Nanobody design against bacterial dihydrofolate reductase

The target is a bacterial dihydrofolate reductase.

Target sequence: MICLTVIVDENLAIGYENRLLAHIPEDLKHFKEVTSGKVVVMGYNTYLSLPPKSRPLPNRTNVVLTRKDIAIDGVTVKHSVEEVLDMIKEDYAGQEVIIMGGQSIYTQFMPYADKLYITHVFRKFKADAYFPEISPEWEITELKGKRINVSSEYPHVFATYEKK

Starting nanobody, numbered sequentially like the target: QVQLVETGGGLVQAGGSLRLSCATSGFTFRRVGEGWYRQAPGKERELVASITRRGKIEYADSVKGRFTISRDNAKNTISLEMNSLKPDDTAVYYCNILTRGRGIKSNWGQGTQVTVSS

Computed backbone of the complex, before any changes:
Amino acid sequence: MICLTVIVDENLAIGYENRLLAHIPEDLKHFKEVTSGKVVVMGYNTYLSLPPKSRPLPNRTNVVLTRKDIAIDGVTVKHSVEEVLDMIKEDYAGQEVIIMGGQSIYTQFMPYADKLYITHVFRKFKADAYFPEISPEWEITELKGKRINVSSEYPHVFATYEKK
Amino acid sequence: QVQLVETGGGLVQAGGSLRLSCATSGFTFRRVGEGWYRQAPGKERELVASITRRGKIEYADSVKGRFTISRDNAKNTISLEMNSLKPDDTAVYYCNILTRGRGIKSNWGQGTQVTVSS
């Protein structure tokens, strides 16, 4: 099962100059809950954006998708979407595999996605990177947290999407 | 533009009841969740009750068993029935709607004052 996880603003913005739009402690906790014990797939720039102490992400199988011919300690490197899909089919059948960006990775994996874990932040940020458009066939099946986190500097809600 | 207008606030004795109503209009996007929030003087706005599009309901622990949220889609209203009111329930009460367009937007009303005297 291929799942995307992302934090977006009101316009589906995800980043500016290779940085997340905001630091939201509640989203970091939610991210850990969604991803712990699972395979996570990310682009090389996203991997490099992780804090050094969280690179690779602990308690997760880290997969980096890159065209570069490189090796990364503690990380599985794949060079195409097809290699990642083959890995999922062969080694992780029946498990959630979490795609965690950035923009190119989300765009490439969206056609294969079964579920979306989206944190919606109720702000508009300056941005140069965006999540793909979410077609009407995607239905919100859960609002995790069951409330708007209005006390946060960045009010938000956690949504789970599945195809109709 | 989504418009939300709260009514039904006022002054009530402790142990009394009030029914708040939120009239909603101006929908260009699908609603995905509704709720009531409150803000007492000097405090942050907090959740009172919420309901999702699929009907899942959540209450703050402080109001469970005393407050009931309901939604009437035919009338485009969201209601909060408040029973066994306490002075600690004194606050401005706000209606909120989450709407889905490209992303999700949060829409707030102007609020209605509830004052519970001892």

All structures and binding effects described here are predictions, and none has been measured.

1. G33K replaces a CDR1 glycine that only grazes target Leu143. The mutation likely favors complex formation, and this design becomes the template. Lys33 and the neighboring binder Val32 now both pack against Leu143, suggesting that the lysine's hydrocarbon stem covers an exposed nonpolar spot.

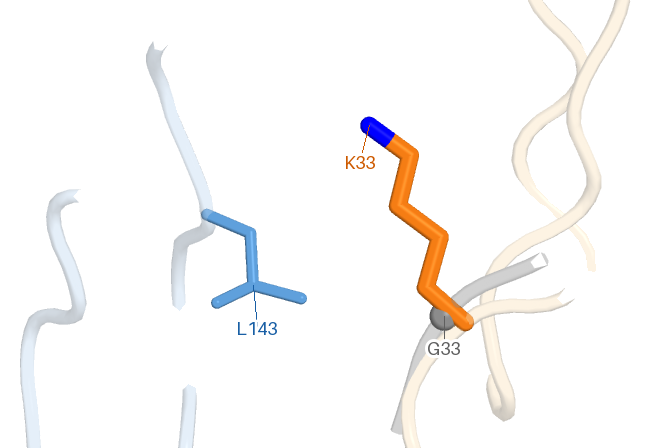
G33K beside target Leu143, with the old residue in gray, the new one in orange and target residues in blue. These views use one predicted model apiece and draw its polar contacts as dashes; the text follows the consensus of the predictions, so the two can differ.

2. R100N shortens a CDR3 arginine that hydrogen-bonds to the target backbone at Ser135 and Trp138 and rests against Tyr161. Binding is predicted to worsen sharply, so the template stands. Asn100 lies against target Ile140, which binder Val32 no longer touches. Asparagine probably lacks the reach to replace the arginine's hydrogen bonds.

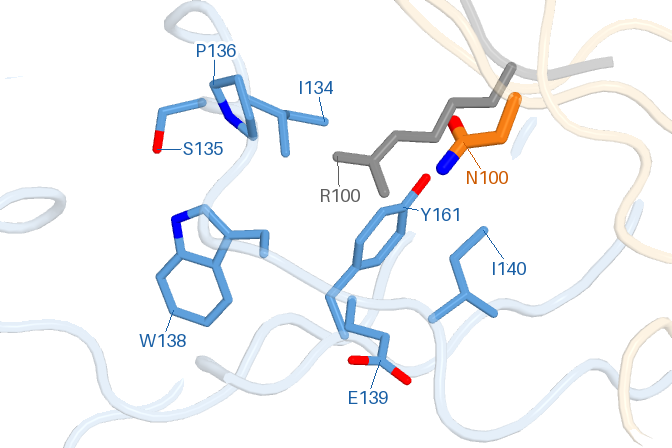
R100N with target Ser135, Trp138, Ile140 and Tyr161.

3. R102W, I104F and S106I alter CDR3 together. Arg102 forms a salt bridge with target Glu133, Ile104 packs against target His120 and Phe122 while its backbone bonds to His120, and Ser106 touches Phe122. The interface is plausibly much less stable, and the design is dropped. No reliable binding arrangement emerges. Lost charge pairing or added bulk could be responsible, but the mutations cannot be separated.

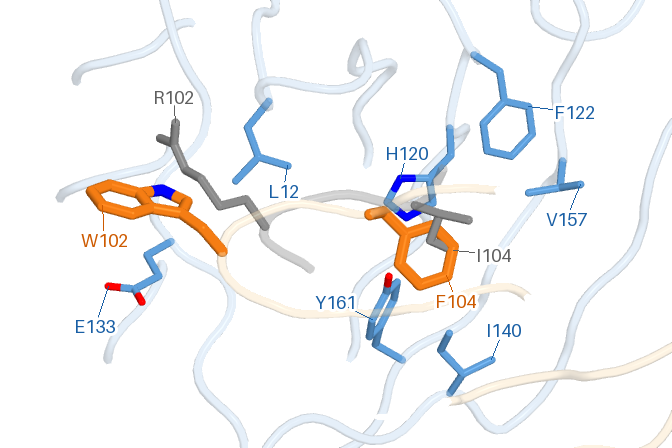
I104F and R102W near target His120, Phe122 and Glu133.

4. T52L changes a CDR2 threonine with no lasting target contact, while I104L changes the isoleucine on target His120 and Phe122. The pair likely leaves complex formation about as it was, and the template is unchanged. Leu52 makes no consistent contact either. Leu104 keeps the interactions with His120 and trades Phe122 for target Ile140, apparently an even exchange of nonpolar partners.

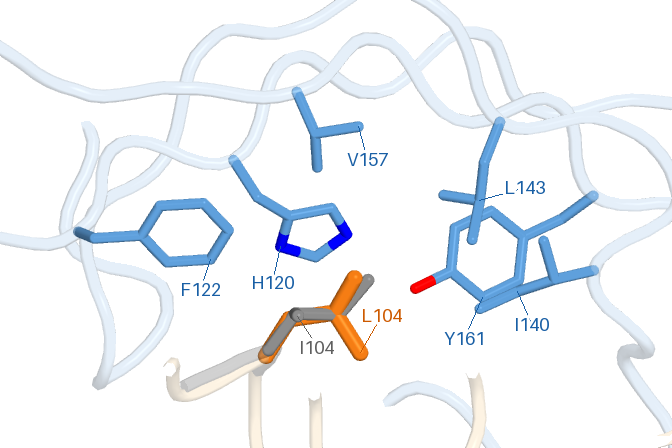
I104L among target His120, Phe122 and Ile140.

5. R54D, R100V and I104N replace CDR2's Arg54, which pairs with target Glu139 but lies near Lys164, along with the backbone-binding Arg100 and the nonpolar Ile104. Predicted binding worsens greatly, and none is kept. The nanobody sits differently: Asp54 is disengaged, Val100 meets target His120, Phe122 and Ile140, and Asn104 hydrogen-bonds to His120 and the Val121 backbone. These contacts probably cannot make up for the arginine interactions lost.

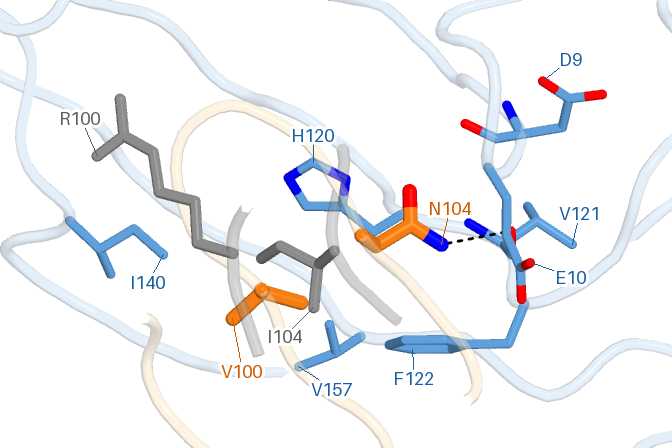
I104N and R100V with target His120, Val121, Phe122 and Ile140.

6. G103Y puts a ring on a CDR3 glycine that brushes target Glu10, Leu12 and His120. The interface is plausibly far less stable, so glycine stays. Tyr103 packs against Glu10 and Leu12, but binder Lys105 loses its contact with Glu10. The loop may need glycine's small size or backbone freedom here.

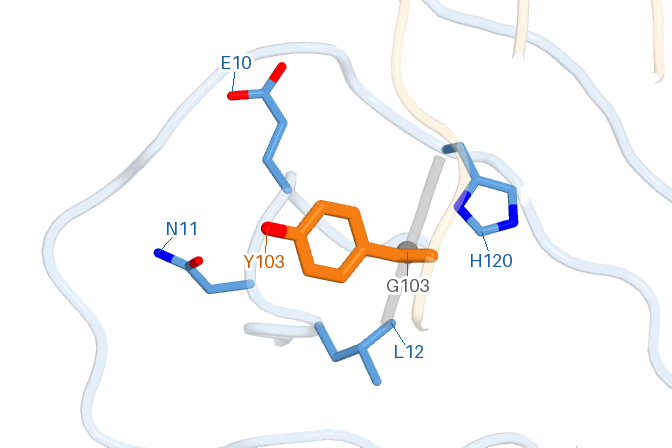
G103Y near target Glu10, Leu12 and His120.

7. G103R gives the same lightly touching glycine a long, charged side chain. It likely disfavors complex formation strongly and is discarded. Arg103 reaches target Asn11 and Leu12 and forms a salt bridge with Glu133, yet binder Lys105 again leaves Glu10. A similar penalty from two different side chains points to loop geometry more than chemistry.

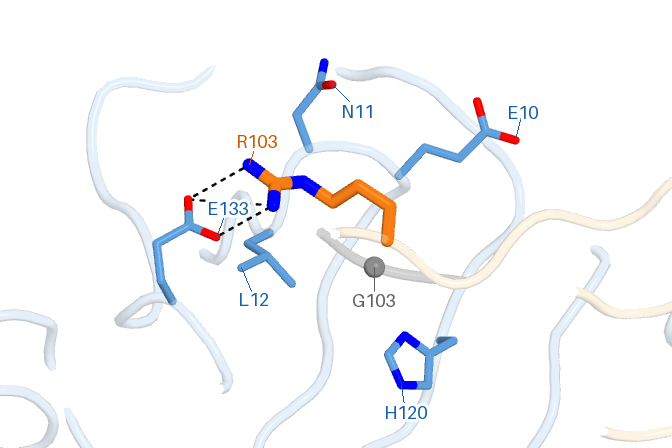
G103R with target Glu10, Asn11, Leu12 and Glu133.

8. V32F, N96L and L98R replace Val32, which lies on target Ile140 and Leu143, and two CDR3 residues: Asn96, with no regular contact, and Leu98, on target Phe122. Binding is expected to worsen severely, and the template remains. The complex has no dependable predicted structure. Crowding at 32 or a charge against Phe122 are possible causes, neither tested alone.

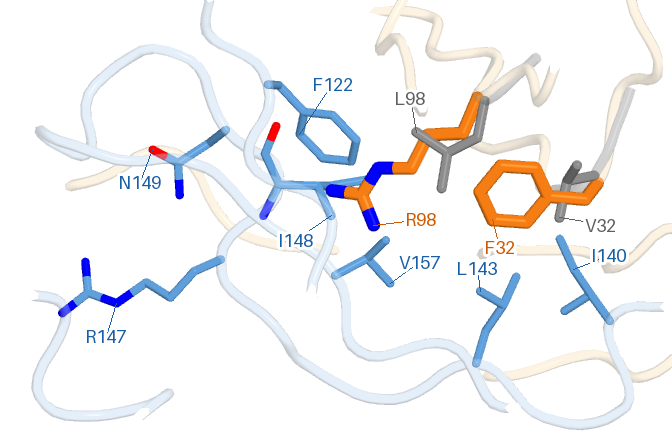
L98R and V32F overlaid on the template's pose, near target Phe122, Ile140 and Leu143.

9. R100S puts a small hydroxyl side chain in place of the arginine that bonds to the backbone of target Ser135 and Trp138. The interface is plausibly less stable, and arginine is retained. Ser100 has no persistent target contact. As with asparagine, lost reach is the likely cost, although the contacts do not clearly explain serine's milder penalty.

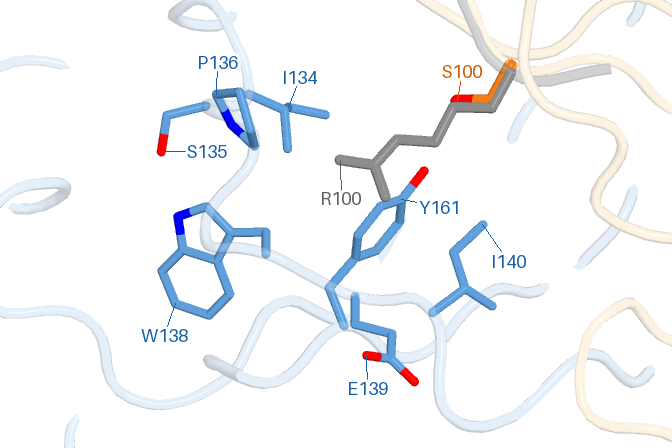
R100S near target Ser135, Trp138 and Tyr161.

10. L98Y and G103Y enlarge the leucine on target Phe122 and the glycine beside target Glu10. Together they likely disfavor complex formation heavily and are not adopted. The nanobody shifts, with Tyr98 touching target Phe122, Leu143 and Val157, and binder Lys33 and Tyr37 gaining hydrogen bonds to the target backbone. Tyr103 touches Glu10, which binder Lys105 loses. G103Y is very costly alone, so the effect of L98Y remains unclear.

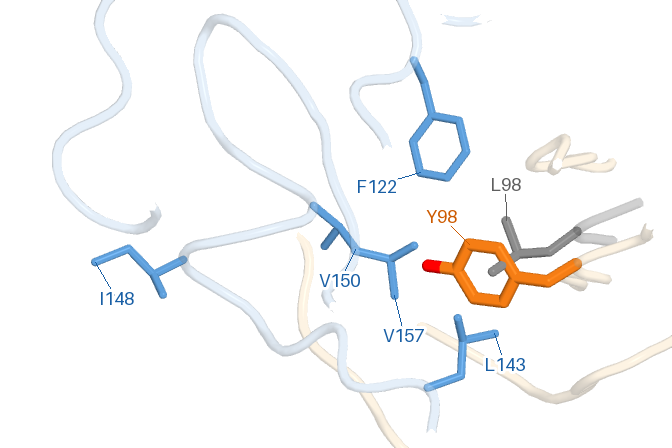
L98Y with target Phe122, Leu143 and Val157.

11. N96V, I104N and S106V change the unengaged Asn96, Ile104 on target His120 and Phe122, and Ser106 on Phe122. Predicted binding falls steeply, leaving the template in place. No convincing pose is found. Both designs carrying Asn104 fare poorly, which fits a preference for a nonpolar residue there, though each includes other mutations.

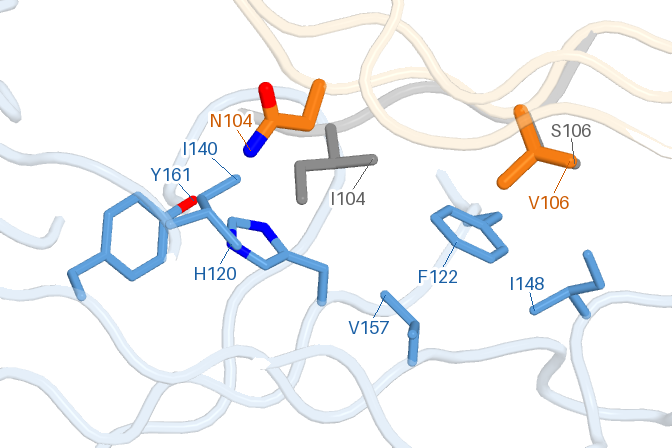
I104N and S106V overlaid on the template's pose, near target His120 and Phe122.

12. T52L, R54I and I104L replace the unengaged Thr52, Arg54 near target Glu139 and Lys164, and Ile104 on target His120 and Phe122. The interface is plausibly more stable, and all three enter the template. Leu52 now packs on target Thr141 and Leu143, Ile54 on Glu139 and Thr141, and Leu104 on His120 and Ile140. Binder Arg30 and Arg53 take over pairing with Glu139, and Arg30 also bonds to the target's Pro136 backbone, while binder Val32 leaves Leu143 and Arg100 leaves Tyr161. Only R54I distinguishes this from design 4, so it supplies the gain in this background, perhaps by letting CDR2 settle onto the target strand.

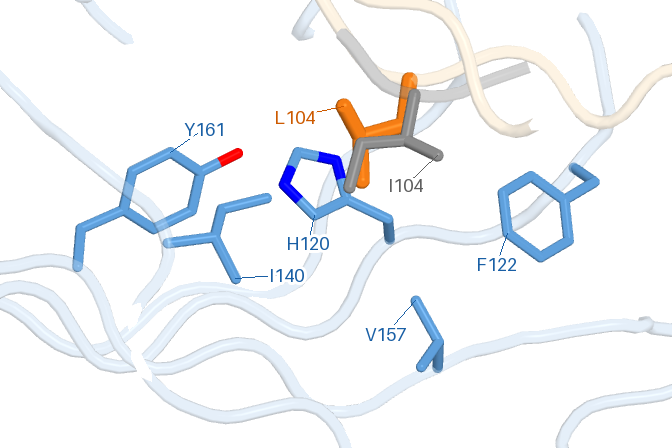
I104L with target His120, Phe122 and Ile140.

13. L104Y, K105E and S106Y replace Leu104 on target His120 and Ile140, Lys105 loosely beside target Glu10 and Phe122, and Ser106 on Phe122. The set likely disfavors complex formation strongly and is left out. No trustworthy pose results. Two added rings might crowd the site, and Glu105 might repel Glu10, but neither effect is isolated.

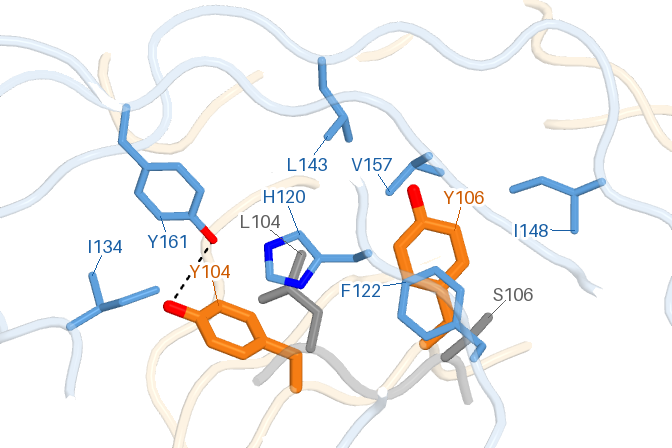
L104Y and S106Y near target His120 and Phe122.

14. R53K and K56Y change two CDR2 residues: Arg53, salt-bridged to target Glu139, and Lys56, which skims target Thr141 and Glu142. Binding is predicted to worsen, so both revert. Neither new residue holds a contact, and binder Arg30 loses target Pro136 and Glu139. Arginine's broad charged tip may support this network better than lysine does, although K56Y could contribute.

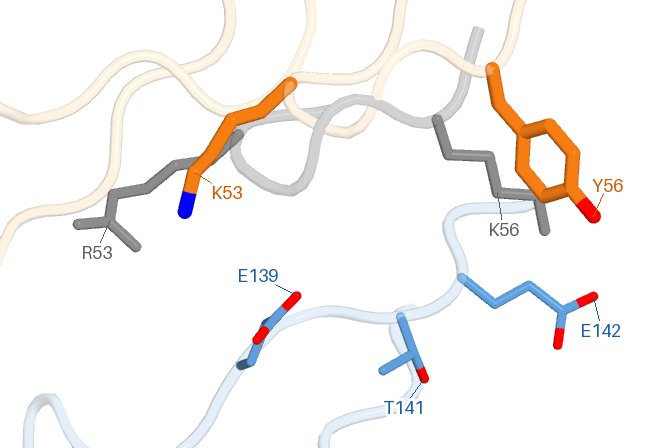
R53K and K56Y near target Glu139, Thr141 and Glu142.

15. E58F and L104W place aromatic rings at CDR2's Glu58, which scarcely reaches target Leu143, and at Leu104, on target His120 and Ile140. The interface is plausibly much less stable, and the template stands. Phe58 finds no partner. Trp104 hydrogen-bonds to target His120 and Tyr161 and packs widely, including on Val157 and Ala159. However, binder Arg30 loses Pro136 and Glu139, and Ile54 loses Glu139, so the local gain may come at the expense of the other loops' fit.

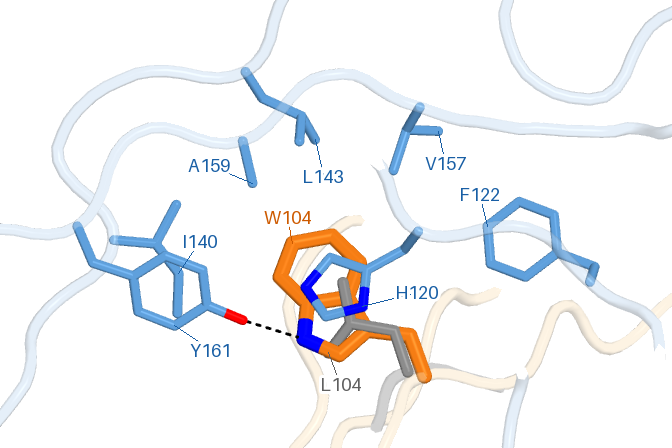
L104W among target His120, Ile140, Val157, Ala159 and Tyr161.

16. R30I and G103T replace CDR1's Arg30, bonded to target Pro136 and Glu139, and Gly103, which in this template shares a backbone hydrogen bond with target Glu10. The pair likely disfavors complex formation markedly and is not carried forward. Ile30 is disengaged, and binder Arg53 also loses Glu139. Thr103 packs on target Glu10 and Leu12 without the backbone bond, while binder Arg102 leaves Leu12. Either mutation could account for the decline.

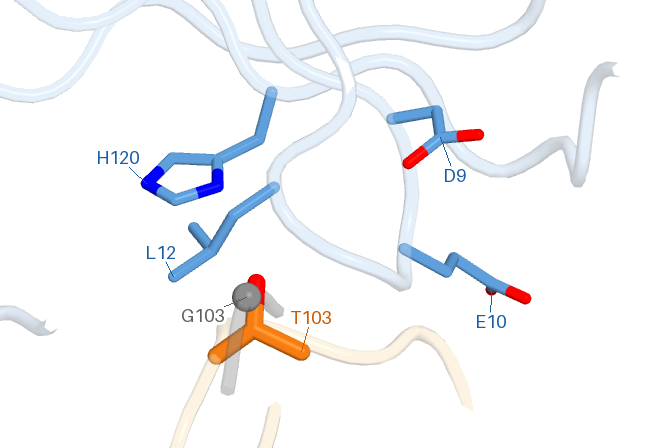
G103T with target Glu10, Leu12 and His120.

17. K33A and T99L replace Lys33, which packs on target Leu143, and CDR3's Thr99, which has no sustained target contact. Binding is predicted to improve, and both join the template. Ala33 only grazes Leu143, and Leu99 remains off the target. The contacts do not explain the gain, and neither mutation can be credited alone.

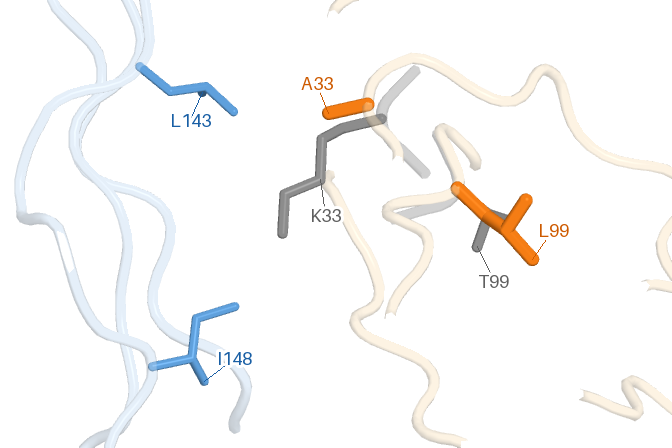
K33A and T99L near target Leu143 and Ile148.

Design 17 is the best overall, with a confidently modelled interface and predicted binding far better than at the start. It carries G33A, T52L, R54I, T99L and I104L.

Final sequence: QVQLVETGGGLVQAGGSLRLSCATSGFTFRRVAEGWYRQAPGKERELVASILRIGKIEYADSVKGRFTISRDNAKNTISLEMNSLKPDDTAVYYCNILLRGRGLKSNWGQGTQVTVSS

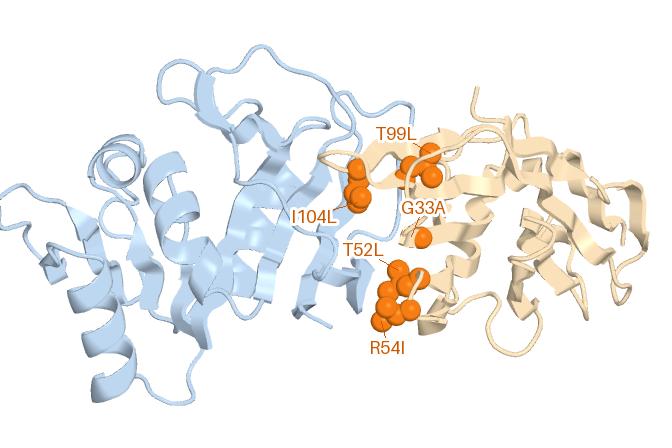
The final complex, with the target in pale blue, the binder in pale orange and side chains that differ from the start as orange spheres.

The predictions favor a binder that combines arginine anchors with medium-sized nonpolar side chains. In CDR3, they favor Arg100, long enough to reach the target backbone at Ile134, Ser135 and Trp138, and glycine at 103, close against target Glu10. These two preferences have the firmest support, from single mutations. Binder Arg102 pairs with target Glu133, and Arg30 and Arg53 with Glu139, although these three are only changed alongside other residues.

For packing, the predictions favor leucine or isoleucine at binder position 104 against target His120, and Leu52 with Ile54 along the target strand from Glu139 to Leu143. Binder Val32 covers target Ile140, Leu98 and Ser106 cover Phe122, and framework Tyr37, Arg45, Leu47 and Trp108 meet the target loop from Lys146 to Val150. Position 33 can be as small as alanine, at least alongside Leu99.

The predictions argue against shortening Arg100 or adding a side chain at 103 and, less directly, against aromatic or polar residues at 104 and larger residues at 106. Extra contacts at one position are a poor guide when they disturb the anchors elsewhere.